# Substitutions in an antibody Fv against a YCII-related domain-containing protein

The surface covered by this antibody Fv comprised a helical stretch bearing charged and small nonpolar side chains, a neighbouring β-strand and nearby loops. It belonged to a YCII-related domain-containing protein from Pseudomonadota.

Target sequence: MFVVSMAMTGQMDKAKAHMAGHNAWVKQGVDDGVFVLVGNLKPGPGGCLFAVNVDREALDARIATDPFVSEGIVAVEVTETVIHTADKNLQFLEGK

Starting Fv: VH: EVQLVQSGAEVKKPGESLKISCRGSGYSSAYSIIGWVRQMPGKGLEWMGIIIFANSKARYSPSFQGQVTISADKSINTAYLQWSSLKASDTAMYYCARFRVVISRNSPQYDYWGQGTLVTVSS VL: DIQMTQSPSSLSASVGDRVTITCRASQSISNLLNWYQQKPGKTPKLLIYAASRLQSGVPSRFSGSGSGTDFTLTISSLQPEDFATYYCQQFLGLSSISFGQGTKVEIK

A model of the two together, with the target as the first chain:
């Protein structure tokens, strides 16, 4: 599993212009079974994605196609982890 | 092992076309992001642009927009840098490098460069 | 276009000296800055990424600091193998990546 942090760089006019493309990119990742959780950073602004079923190179390539990344709207950090224990309703994440 | 192997040195005349290559190995071409860097004799590093293999999109530094073409062939994991009409001022060393836009928090950051291609343009 | 201005353009130093190189961006780039080392006839080598994070295999005498527009590379005690040219590189967006002009560190 990868924890993907997307912190805003302060490019707010660009963010507005590219919000639809970014939302479509997120939805594609969810539909592809890669993003299992999508949330907002606290404190904001910014996003947090939880990615599975990909290796690091595949994840990096996917992230590079996000309009928020290509336009410099977010700084992206990735933490790699392996899920040791999950709640009974999330057991499909164990070992991910 | 990850490697980037560039095509050999070139000696050309002004007005000639040229296409140089950067072939990757040890990683999947579907996930490649390759940047091109110019270094003129005795000068610093200049970023030219990148190619994202996943969507075949090239992005150029403003100084190089319209001056070169960056492309890829996914089937052979190869990136290209191309001039339609060389100038004497194109004489330089050209590097390719794997680019990573994503910051690694708890894993190694990649740092992979090709060996360079020397291009000499003279009459 | 984001211009990166390094200071100084060159310096002479002795082994054991503390060396400081600065890089200024023409606009805020957050922490999206790398530092590279290049020796004559060699490919560049990544030292610092994300402004302050030390690359694997790079000696701890190298450190980076800064965010926004002002960044610093520090070598706490200069070694013979550190005589090289150093470049900052920003990567705010995929169409605006740029290097500083470089700082040459020479033996005094």
């Amino acid at each position: 599993m990868f924890v993907v942090s997307m912190a805003m760089t302060g490019q707010m006019d660009k963010a507005k212009a590219h919000m639809a493309g970014h939302n479509a990119w997120v939805k594609q990742g969810v539909d592809d079974g890669v993003f299992v959780l999508v949330g907002n950073l606290k404190p904001g602004p910014g996003g947090c994605l939880f990615a599975v079923n990909v290796d690091r190179e595949a994840l990096d390539a996917r992230i590079a196609t996000d309009p928020f990344v290509s336009e410099g709207i977010v700084a992206v950090e990735v933490t790699e982890t392996v899920i040791h224990t999950a709640d009974k309703n999330l057991q499909f994440l164990e070992g991910k | 092992e990850v490697q980037l192997v560039q095509s050999g040195a070139e000696v050309k005349k002004p007005g000639e076309s040229l296409k140089i290559s950067c072939r990757g190995s040890g990683y999947s071409s579907a996930y490649s992001i390759i940047g091109w860097v110019r270094q003129m004799p005795g000068k610093g590093l200049e970023w030219m642009g990148i190619i994202i293999f996943a969507n075949s999109k090239a992005r150029y530094s403003p100084s190089f927009q319209g001056q070169v073409t960056i492309s890829a062939d996914k089937s052979i994991n190869t990136a290209y840098l191309q001039w339609s009409s060389l100038k004497a001022s194109d004489t330089a060393m050209y590097y390719c490098a794997r680019f990573r836009v994503v910051i690694s928090r708890n894993s190694p950051q990649y740092d992979y460069w090709g060996q360079g291609t020397l291009v000499t343009v003279s009459s | 276009d984001i211009q990166m201005t390094q200071s100084p353009s060159s310096l002479s130093a002795s082994v054991g000296d503390r060396v400081t190189i600065t890089c200024r961006a023409s606009q805020s780039i957050s922490n999206l800055l790398n530092w590279y080392q290049q020796k004559p006839g060699k490919t560049p080598k990544l030292l610092i990424y994300a402004a302050s994070r030390l690359q694997s295999g790079v000696p701890s005498r190298f450190s980076g600091s800064g965010s926004g527009t002002d960044f610093t590379l520090t070598i706490s005690s200069l070694q013979p193998e550190d005589f090289a040219t150093y470049y900052c590189q920003q990567f705010l967006g995929l169409s605006s990546i740029s290097f500083g002009q470089g700082t040459k560190v020479e033996i005094k």

All structures and changes in binding were computed, and none was checked by experiment. Binder residues carry the prefix H: (heavy chain) or L: (light chain), and target residues carry none. Numbering runs sequentially along each chain rather than following an antibody scheme. Each design was made from, and compared with, the best one so far, called the parent sequence.

## Design 1: H:Tyr31→Ser, H:Arg98→Pro, H:Arg100→Ile and H:Ile103→Val

Initially, H:Tyr31 lay against Glu57, Ala58 and Ala61, while H:Arg98 and H:Arg100 formed salt bridges with Glu57 and Asp60, respectively. H:Ile103 touched Glu77 and made backbone hydrogen bonds with Val76 and Val78. The variant was predicted to bind the target worse, and the parent sequence was kept.

H:Val103 preserved the strand contacts, but H:Ser31 only grazed the helix, the salt bridges disappeared, and H:Ser107 lost its hydrogen bond to Arg56. A looser hold on the helix probably accounted for the decline, though no single substitution could be blamed.

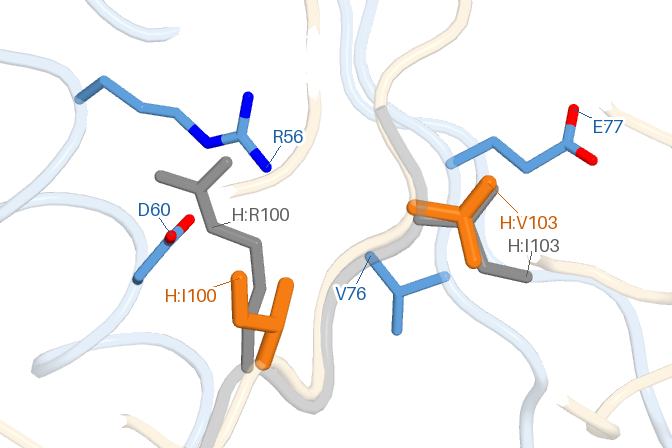
H:Ile103→Val and H:Arg100→Ile near Arg56, Asp60, Val76 and Glu77, with old side chains gray, new ones orange and target residues blue. Throughout, dashed lines are the polar contacts of just the one model drawn; some don't hold up in repeat predictions, and the text doesn't count them.

## Design 2: L:Leu92→Tyr

L:Leu92, in CDR-L3, rested on the loop residues Thr9 and Gly72. The tyrosine form was predicted to grip the target far less tightly and was discarded. It could not be placed reliably on the target, so its contacts were unknown; the rigid ring may have been too large for the site.

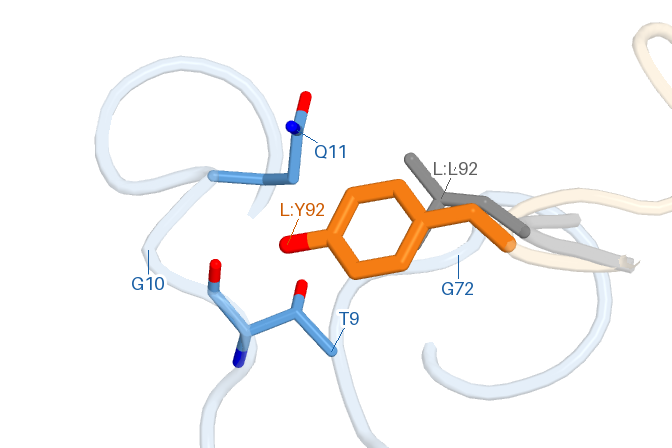
L:Leu92→Tyr, overlaid on the parent pose, near Thr9, Gln11 and Gly72.

## Design 3: H:Val101→Arg

H:Val101, in CDR-H3, contacted Ala64 and Val69. For the arginine variant, computed binding was much lower, and valine stayed. No dependable model of the complex emerged, but a long, charged side chain would plausibly suit this nonpolar patch poorly, since burying a charge strips away its water.

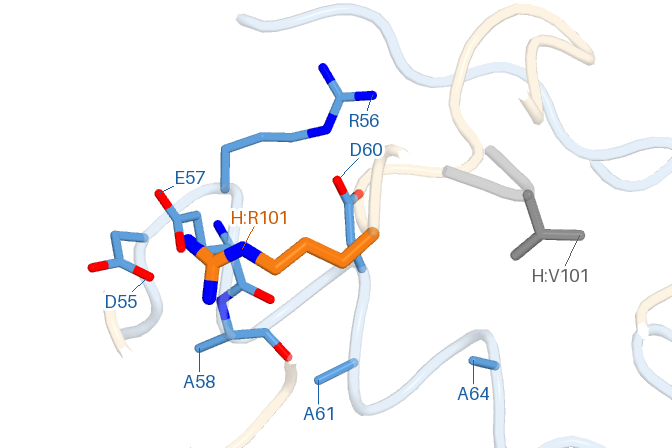
H:Val101→Arg, overlaid on the parent pose, near Arg56, Asp60 and Ala64.

## Design 4: H:Ser29→Ala, H:Ile52→Val, H:Ala54→Val and L:Asn31→Tyr

H:Ser29 had no lasting contact with the target. The others made only glancing ones: H:Ile52 with Ala64 and Thr65, H:Ala54 with Ala61 and Thr65, and L:Asn31 with Ala75 and Glu77. With these substitutions, predicted binding improved, and all four entered the parent sequence.

In CDR-H2, H:Val52 settled on Ala64 and H:Val54 on Ala61. L:Tyr31 covered Ala75 and Glu77 and hydrogen-bonded to the Val76 backbone, whereas H:Ala29 remained uninvolved. CDR-H3 gained some contacts and lost others. Closer packing on the target's alanines probably helped, but the individual contributions were not separated.

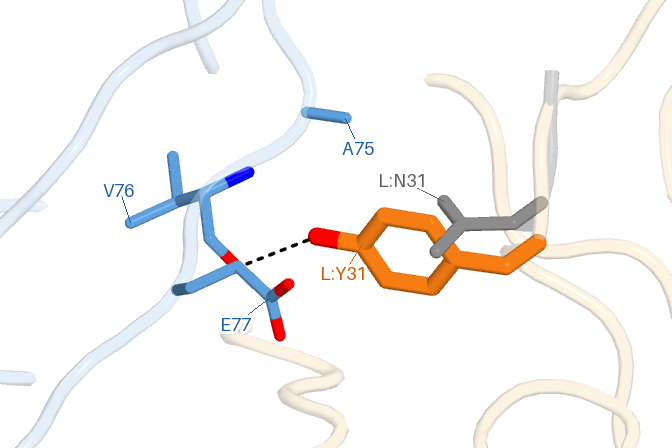
L:Asn31→Tyr beside Ala75, Val76 and Glu77.

## Design 5: H:Tyr31→Phe

This CDR-H1 substitution removed the hydroxyl from the ring lying on Glu57, Ala58 and Ala61. It left predicted affinity about as it was and was not adopted. Phenylalanine touched the same residues, suggesting that the hydroxyl contributed little.

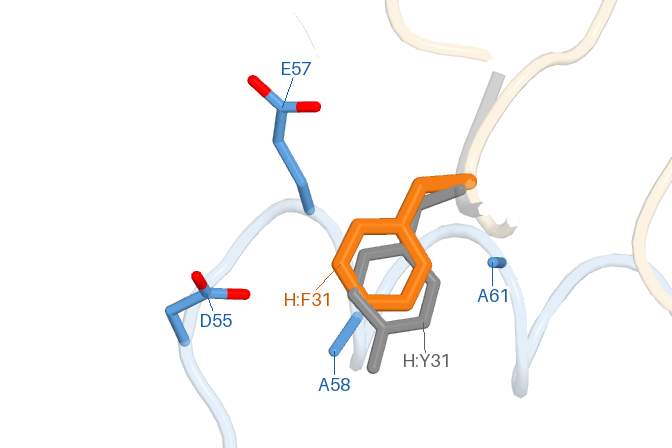
H:Tyr31→Phe beside Asp55, Glu57, Ala58 and Ala61.

## Design 6: L:Leu32→Phe

L:Leu32, in CDR-L1, sat against Ala75. The phenylalanine variant's modelled engagement with the target faded sharply, so leucine was retained.

The ring still reached Ala75, but H:Ser104 and H:Arg105 lost hydrogen bonds to Glu77, and H:Arg100 no longer leaned on Arg56. The added bulk may have disturbed CDR-H3, so that the cost arose away from the substituted residue.

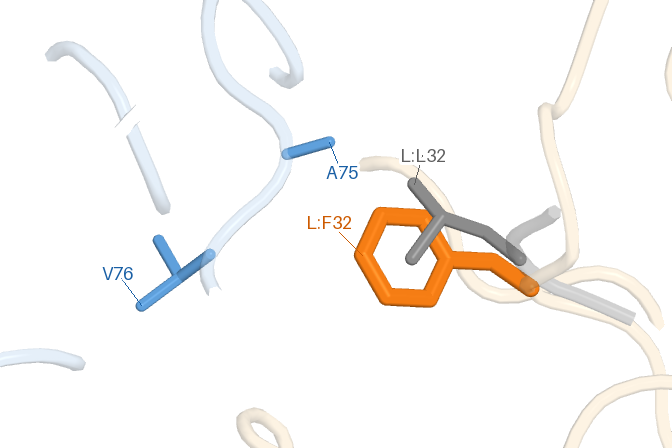
L:Leu32→Phe beside Ala75 and Val76.

## Design 7: H:Arg100→Ser

H:Arg100, in CDR-H3, formed a salt bridge with Asp60 but also pressed against the positively charged Arg56. The serine variant was predicted to bind the target better and became the parent sequence.

H:Ser100 hydrogen-bonded to both Arg56 and Asp60. H:Ile33 gained packing on Asp60, and H:Val101 on Ile63 and Val69, although hydrogen bonds to Ser70 and Glu77 were lost elsewhere. A small hydroxyl group, able to donate and accept hydrogen bonds, probably served the oppositely charged pair without the repulsion that arginine brought.

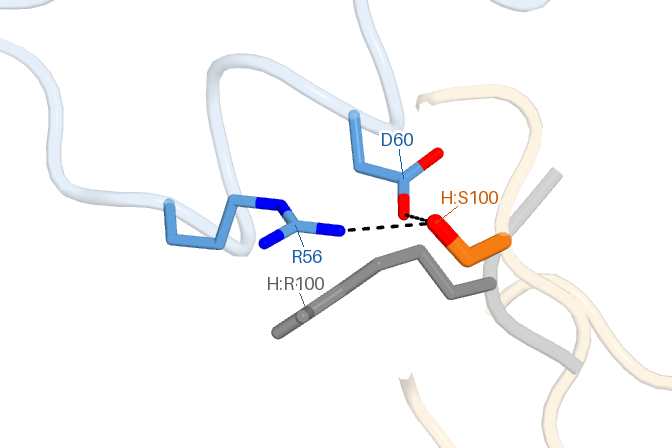
H:Arg100→Ser beside Arg56 and Asp60.

## Design 8: H:Val54→Leu

H:Val54 rested on Ala61 in the helix. The leucine form was expected to grip the target less tightly and was set aside. Leucine kept that contact, but despite some gains elsewhere, H:Ser100 lost its hydrogen bonds and H:Ile33 left Asp60. The longer side chain may have shifted the heavy chain on the helix.

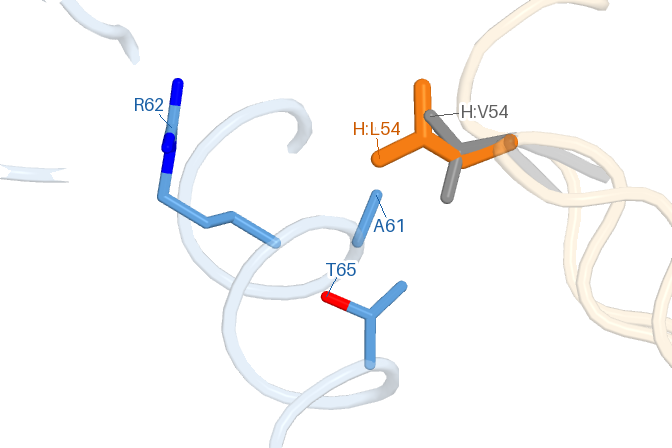
H:Val54→Leu beside Ala61, Arg62 and Thr65.

## Design 9: H:Tyr31→Gly, H:Val102→Asp, H:Tyr110→Leu and L:Arg53→Tyr

H:Tyr31 covered Glu57, Ala58 and Ala61, and H:Val102 nestled among Arg56, Ile63, Val76 and Val78. H:Tyr110 touched Arg56, and L:Arg53 paired with Glu77. For this combination, predicted binding was far lower, and the parent sequence stood.

The bound arrangement was too uncertain to interpret. Placing aspartate in a largely hydrophobic site was one plausible cause, but losing the rings or the salt bridge could also have mattered.

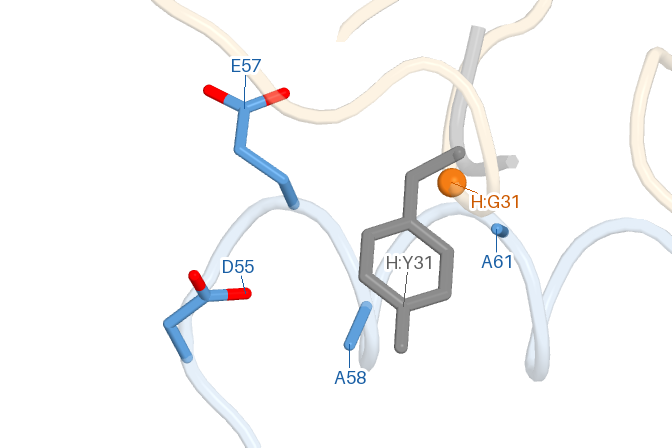
H:Tyr31→Gly, overlaid on the parent pose, near Glu57, Ala58 and Ala61.

## Design 10: L:Gly93→Ser

L:Gly93, in CDR-L3, skimmed the segment from Val69 to Gly72. With serine, computed binding held roughly steady, and glycine was kept. The new side chain met Glu71, a contact that apparently added little.

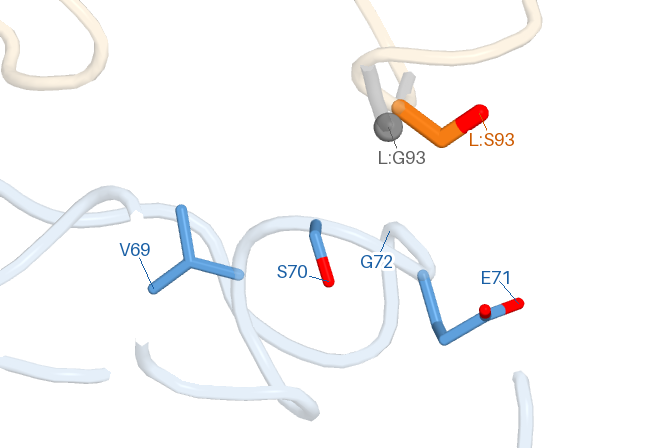
L:Gly93→Ser beside Val69, Ser70, Glu71 and Gly72.

## Design 11: L:Arg53→Ser

L:Arg53 reached from CDR-L2 to form a salt bridge with Glu77. Substituting serine weakened predicted affinity, and the change was dropped. Serine made no persistent target contact, and CDR-H3 lost packing on Val69 and Val78. The short, neutral side chain probably could not replace the charge pairing.

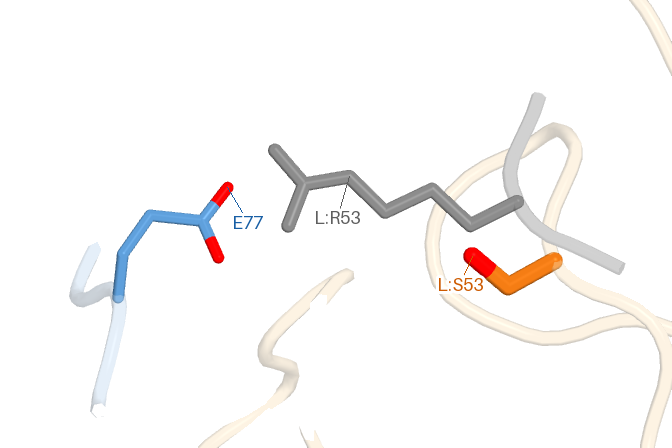
L:Arg53→Ser near Glu77.

## Design 12: L:Gly93→Gln

Here a longer polar residue replaced the glycine that brushed Val69 to Gly72. The variant's predicted engagement with the target remained about steady, leaving the parent sequence unchanged. Glutamine touched Glu71 and hydrogen-bonded to Lys14. Such a bond may bring little net gain when water can satisfy the same groups.

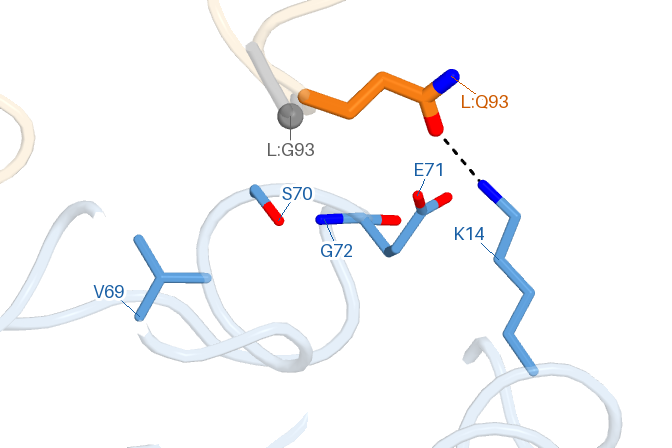
L:Gly93→Gln near Lys14, Ser70 and Glu71.

## Design 13: H:Ser104→Pro

H:Ser104, in CDR-H3, hydrogen-bonded to Arg56. The proline variant bound the target better in the prediction and became the parent sequence.

Proline packed against Arg56, which found a new hydrogen-bond partner in H:Gln109. Glu57 gained a hydrogen bond from the H:Ser28 backbone and packing from H:Arg98. Because proline restricts backbone rotation, it may also have steadied the loop in a shape suited to the target.

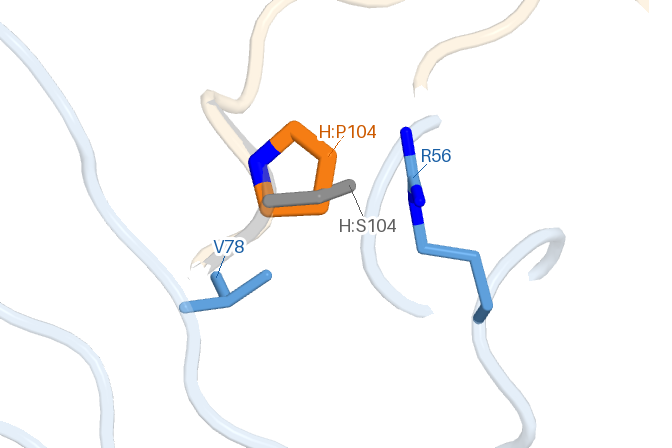
H:Ser104→Pro beside Arg56 and Val78.

## Design 14: H:Tyr31→Phe

In the new parent sequence, H:Tyr31 still lay on Glu57, Ala58 and Ala61. The phenylalanine form was predicted to grip the target about as tightly, and tyrosine remained. The ring kept its contacts, although H:Tyr27 and H:Arg98 lost packing on Glu57. Again the hydroxyl seemed dispensable.

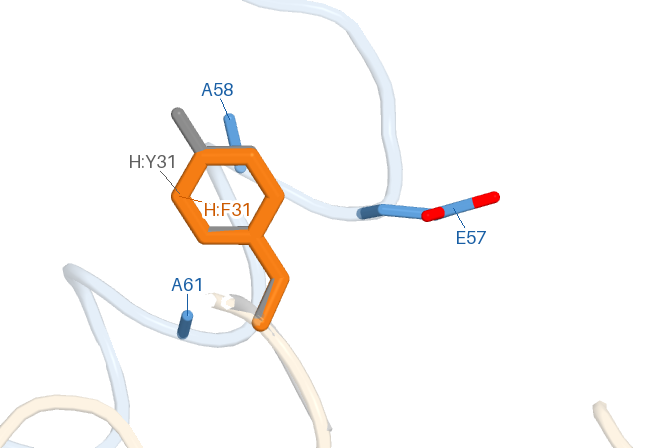
H:Tyr31→Phe beside Glu57, Ala58 and Ala61.

## Design 15: H:Asn55→Asp

H:Asn55, in CDR-H2, made only marginal contact with Thr65. For the aspartate variant, modelled binding was essentially steady, and the substitution was not carried forward. Aspartate sat more closely against Thr65 but formed no salt bridge, which may explain why its charge mattered little.

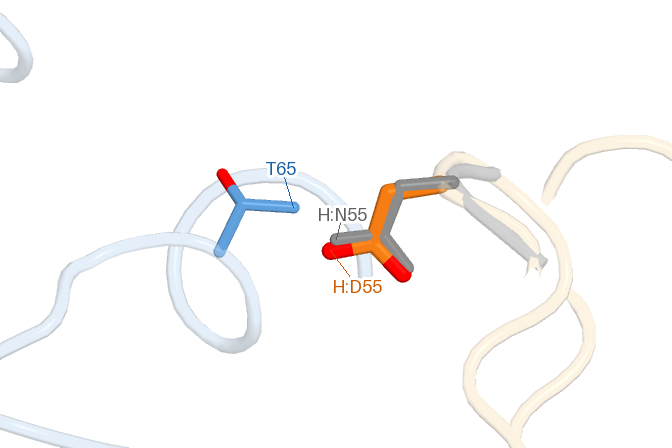
H:Asn55→Asp beside Thr65.

## Design 16: H:Ile33→Gln, H:Arg59→Glu, H:Arg98→Pro and L:Leu32→Asn

H:Ile33 contacted Asp60, H:Arg59 grazed Ser70, H:Arg98 formed a salt bridge with Glu57, and L:Leu32 rested on Ala75. With these substitutions, predicted binding weakened greatly, and none was kept.

H:Gln33 hydrogen-bonded to the Asp60 backbone, and H:Glu59 still only grazed Ser70. However, H:Pro98 gave up Glu57, L:Asn32 scarcely reached Ala75, and H:Ser100 lost its bond to Arg56. The missing salt bridge and nonpolar packing were likely contributors, although H:Arg98→Pro was never tested alone.

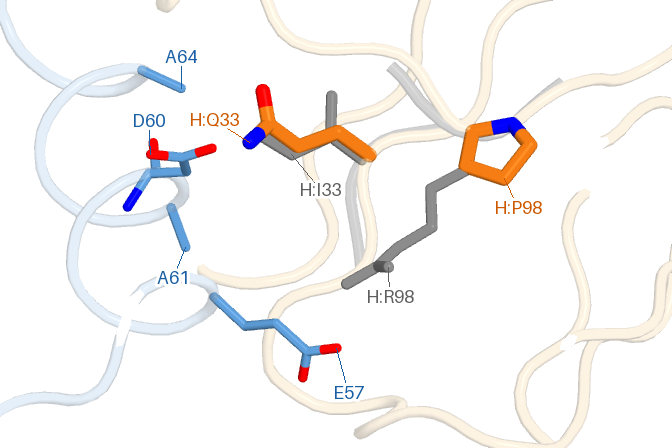
H:Ile33→Gln and H:Arg98→Pro near Glu57, Asp60, Ala61 and Ala64.

## Design 17: H:Ser28→Thr, H:Ser100→Lys, H:Pro104→Phe and L:Tyr31→Arg

The H:Ser28 backbone hydrogen-bonded to Glu57, H:Ser100 bridged Arg56 and Asp60, H:Pro104 touched Arg56, and L:Tyr31 covered Ala75 and Glu77. The variant's computed engagement with the target fell steeply, and the parent sequence was retained.

H:Phe104 contacted Arg56, Asp60 and Val78, but H:Thr28 and H:Lys100 lost the hydrogen bonds, and L:Arg31 found no stable partner. Returning a positive charge near Arg56 and removing the tyrosine's packing may both have hurt, but their effects could not be disentangled.

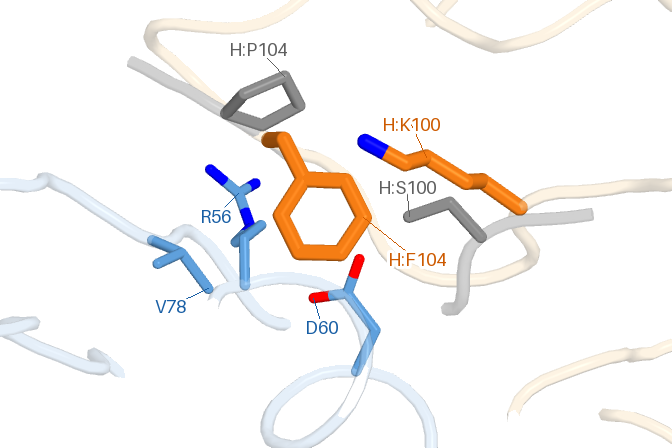
H:Pro104→Phe and H:Ser100→Lys near Arg56, Asp60 and Val78.

## The final design

Design 13 was the best overall and was predicted to bind far better than the starting Fv. It carried H:Ser29→Ala, H:Ile52→Val, H:Ala54→Val, H:Arg100→Ser, H:Ser104→Pro and L:Asn31→Tyr.

Final sequence: VH: EVQLVQSGAEVKKPGESLKISCRGSGYSAAYSIIGWVRQMPGKGLEWMGIIVFVNSKARYSPSFQGQVTISADKSINTAYLQWSSLKASDTAMYYCARFSVVIPRNSPQYDYWGQGTLVTVSS VL: DIQMTQSPSSLSASVGDRVTITCRASQSISYLLNWYQQKPGKTPKLLIYAASRLQSGVPSRFSGSGSGTDFTLTISSLQPEDFATYYCQQFLGLSSISFGQGTKVEIK

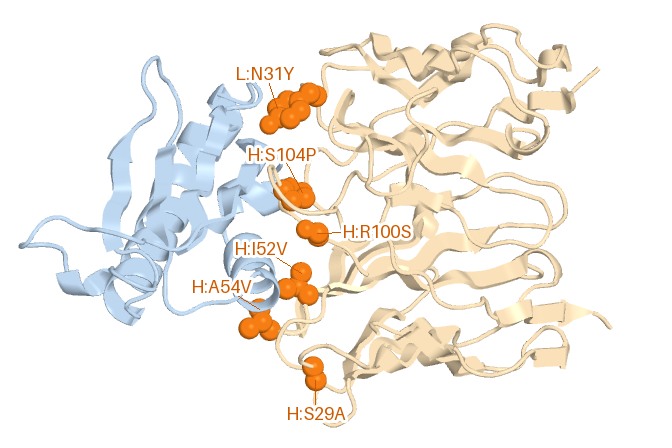
The final complex, with the target pale blue, the binder pale orange and side chains that differ from the start as orange spheres.

## What the predictions favored

The predictions favored an interface centred on CDR-H3. H:Val101 and H:Val102 supplied compact nonpolar side chains to the patch formed by Ile63, Ala64, Val69, Val76 and Val78, while the backbones of H:Ile103 and H:Arg105 paired with the target strand. Beside Arg56, the small polar H:Ser100 and the rigid H:Pro104 each improved predicted binding as single substitutions.

Around this core, arginines met acidic residues: H:Arg98 at Glu57, and H:Arg105 and L:Arg53 at Glu77, with only the last tested alone. The best design covered the target's alanines with aromatic rings at H:31 and L:31 and valines at H:52 and H:54, although the valines and L:Tyr31 arrived together. Phenylalanine at H:31, aspartate at H:55, and serine or glutamine at L:93 were tolerated without benefit.

The predictions argued against placing charge on the nonpolar patch, setting a positive side chain at H:100 beside Arg56, and removing the salt bridge from L:Arg53. They also disfavored extra bulk where H:Val54, L:Leu32 and L:Leu92 already fitted the surface.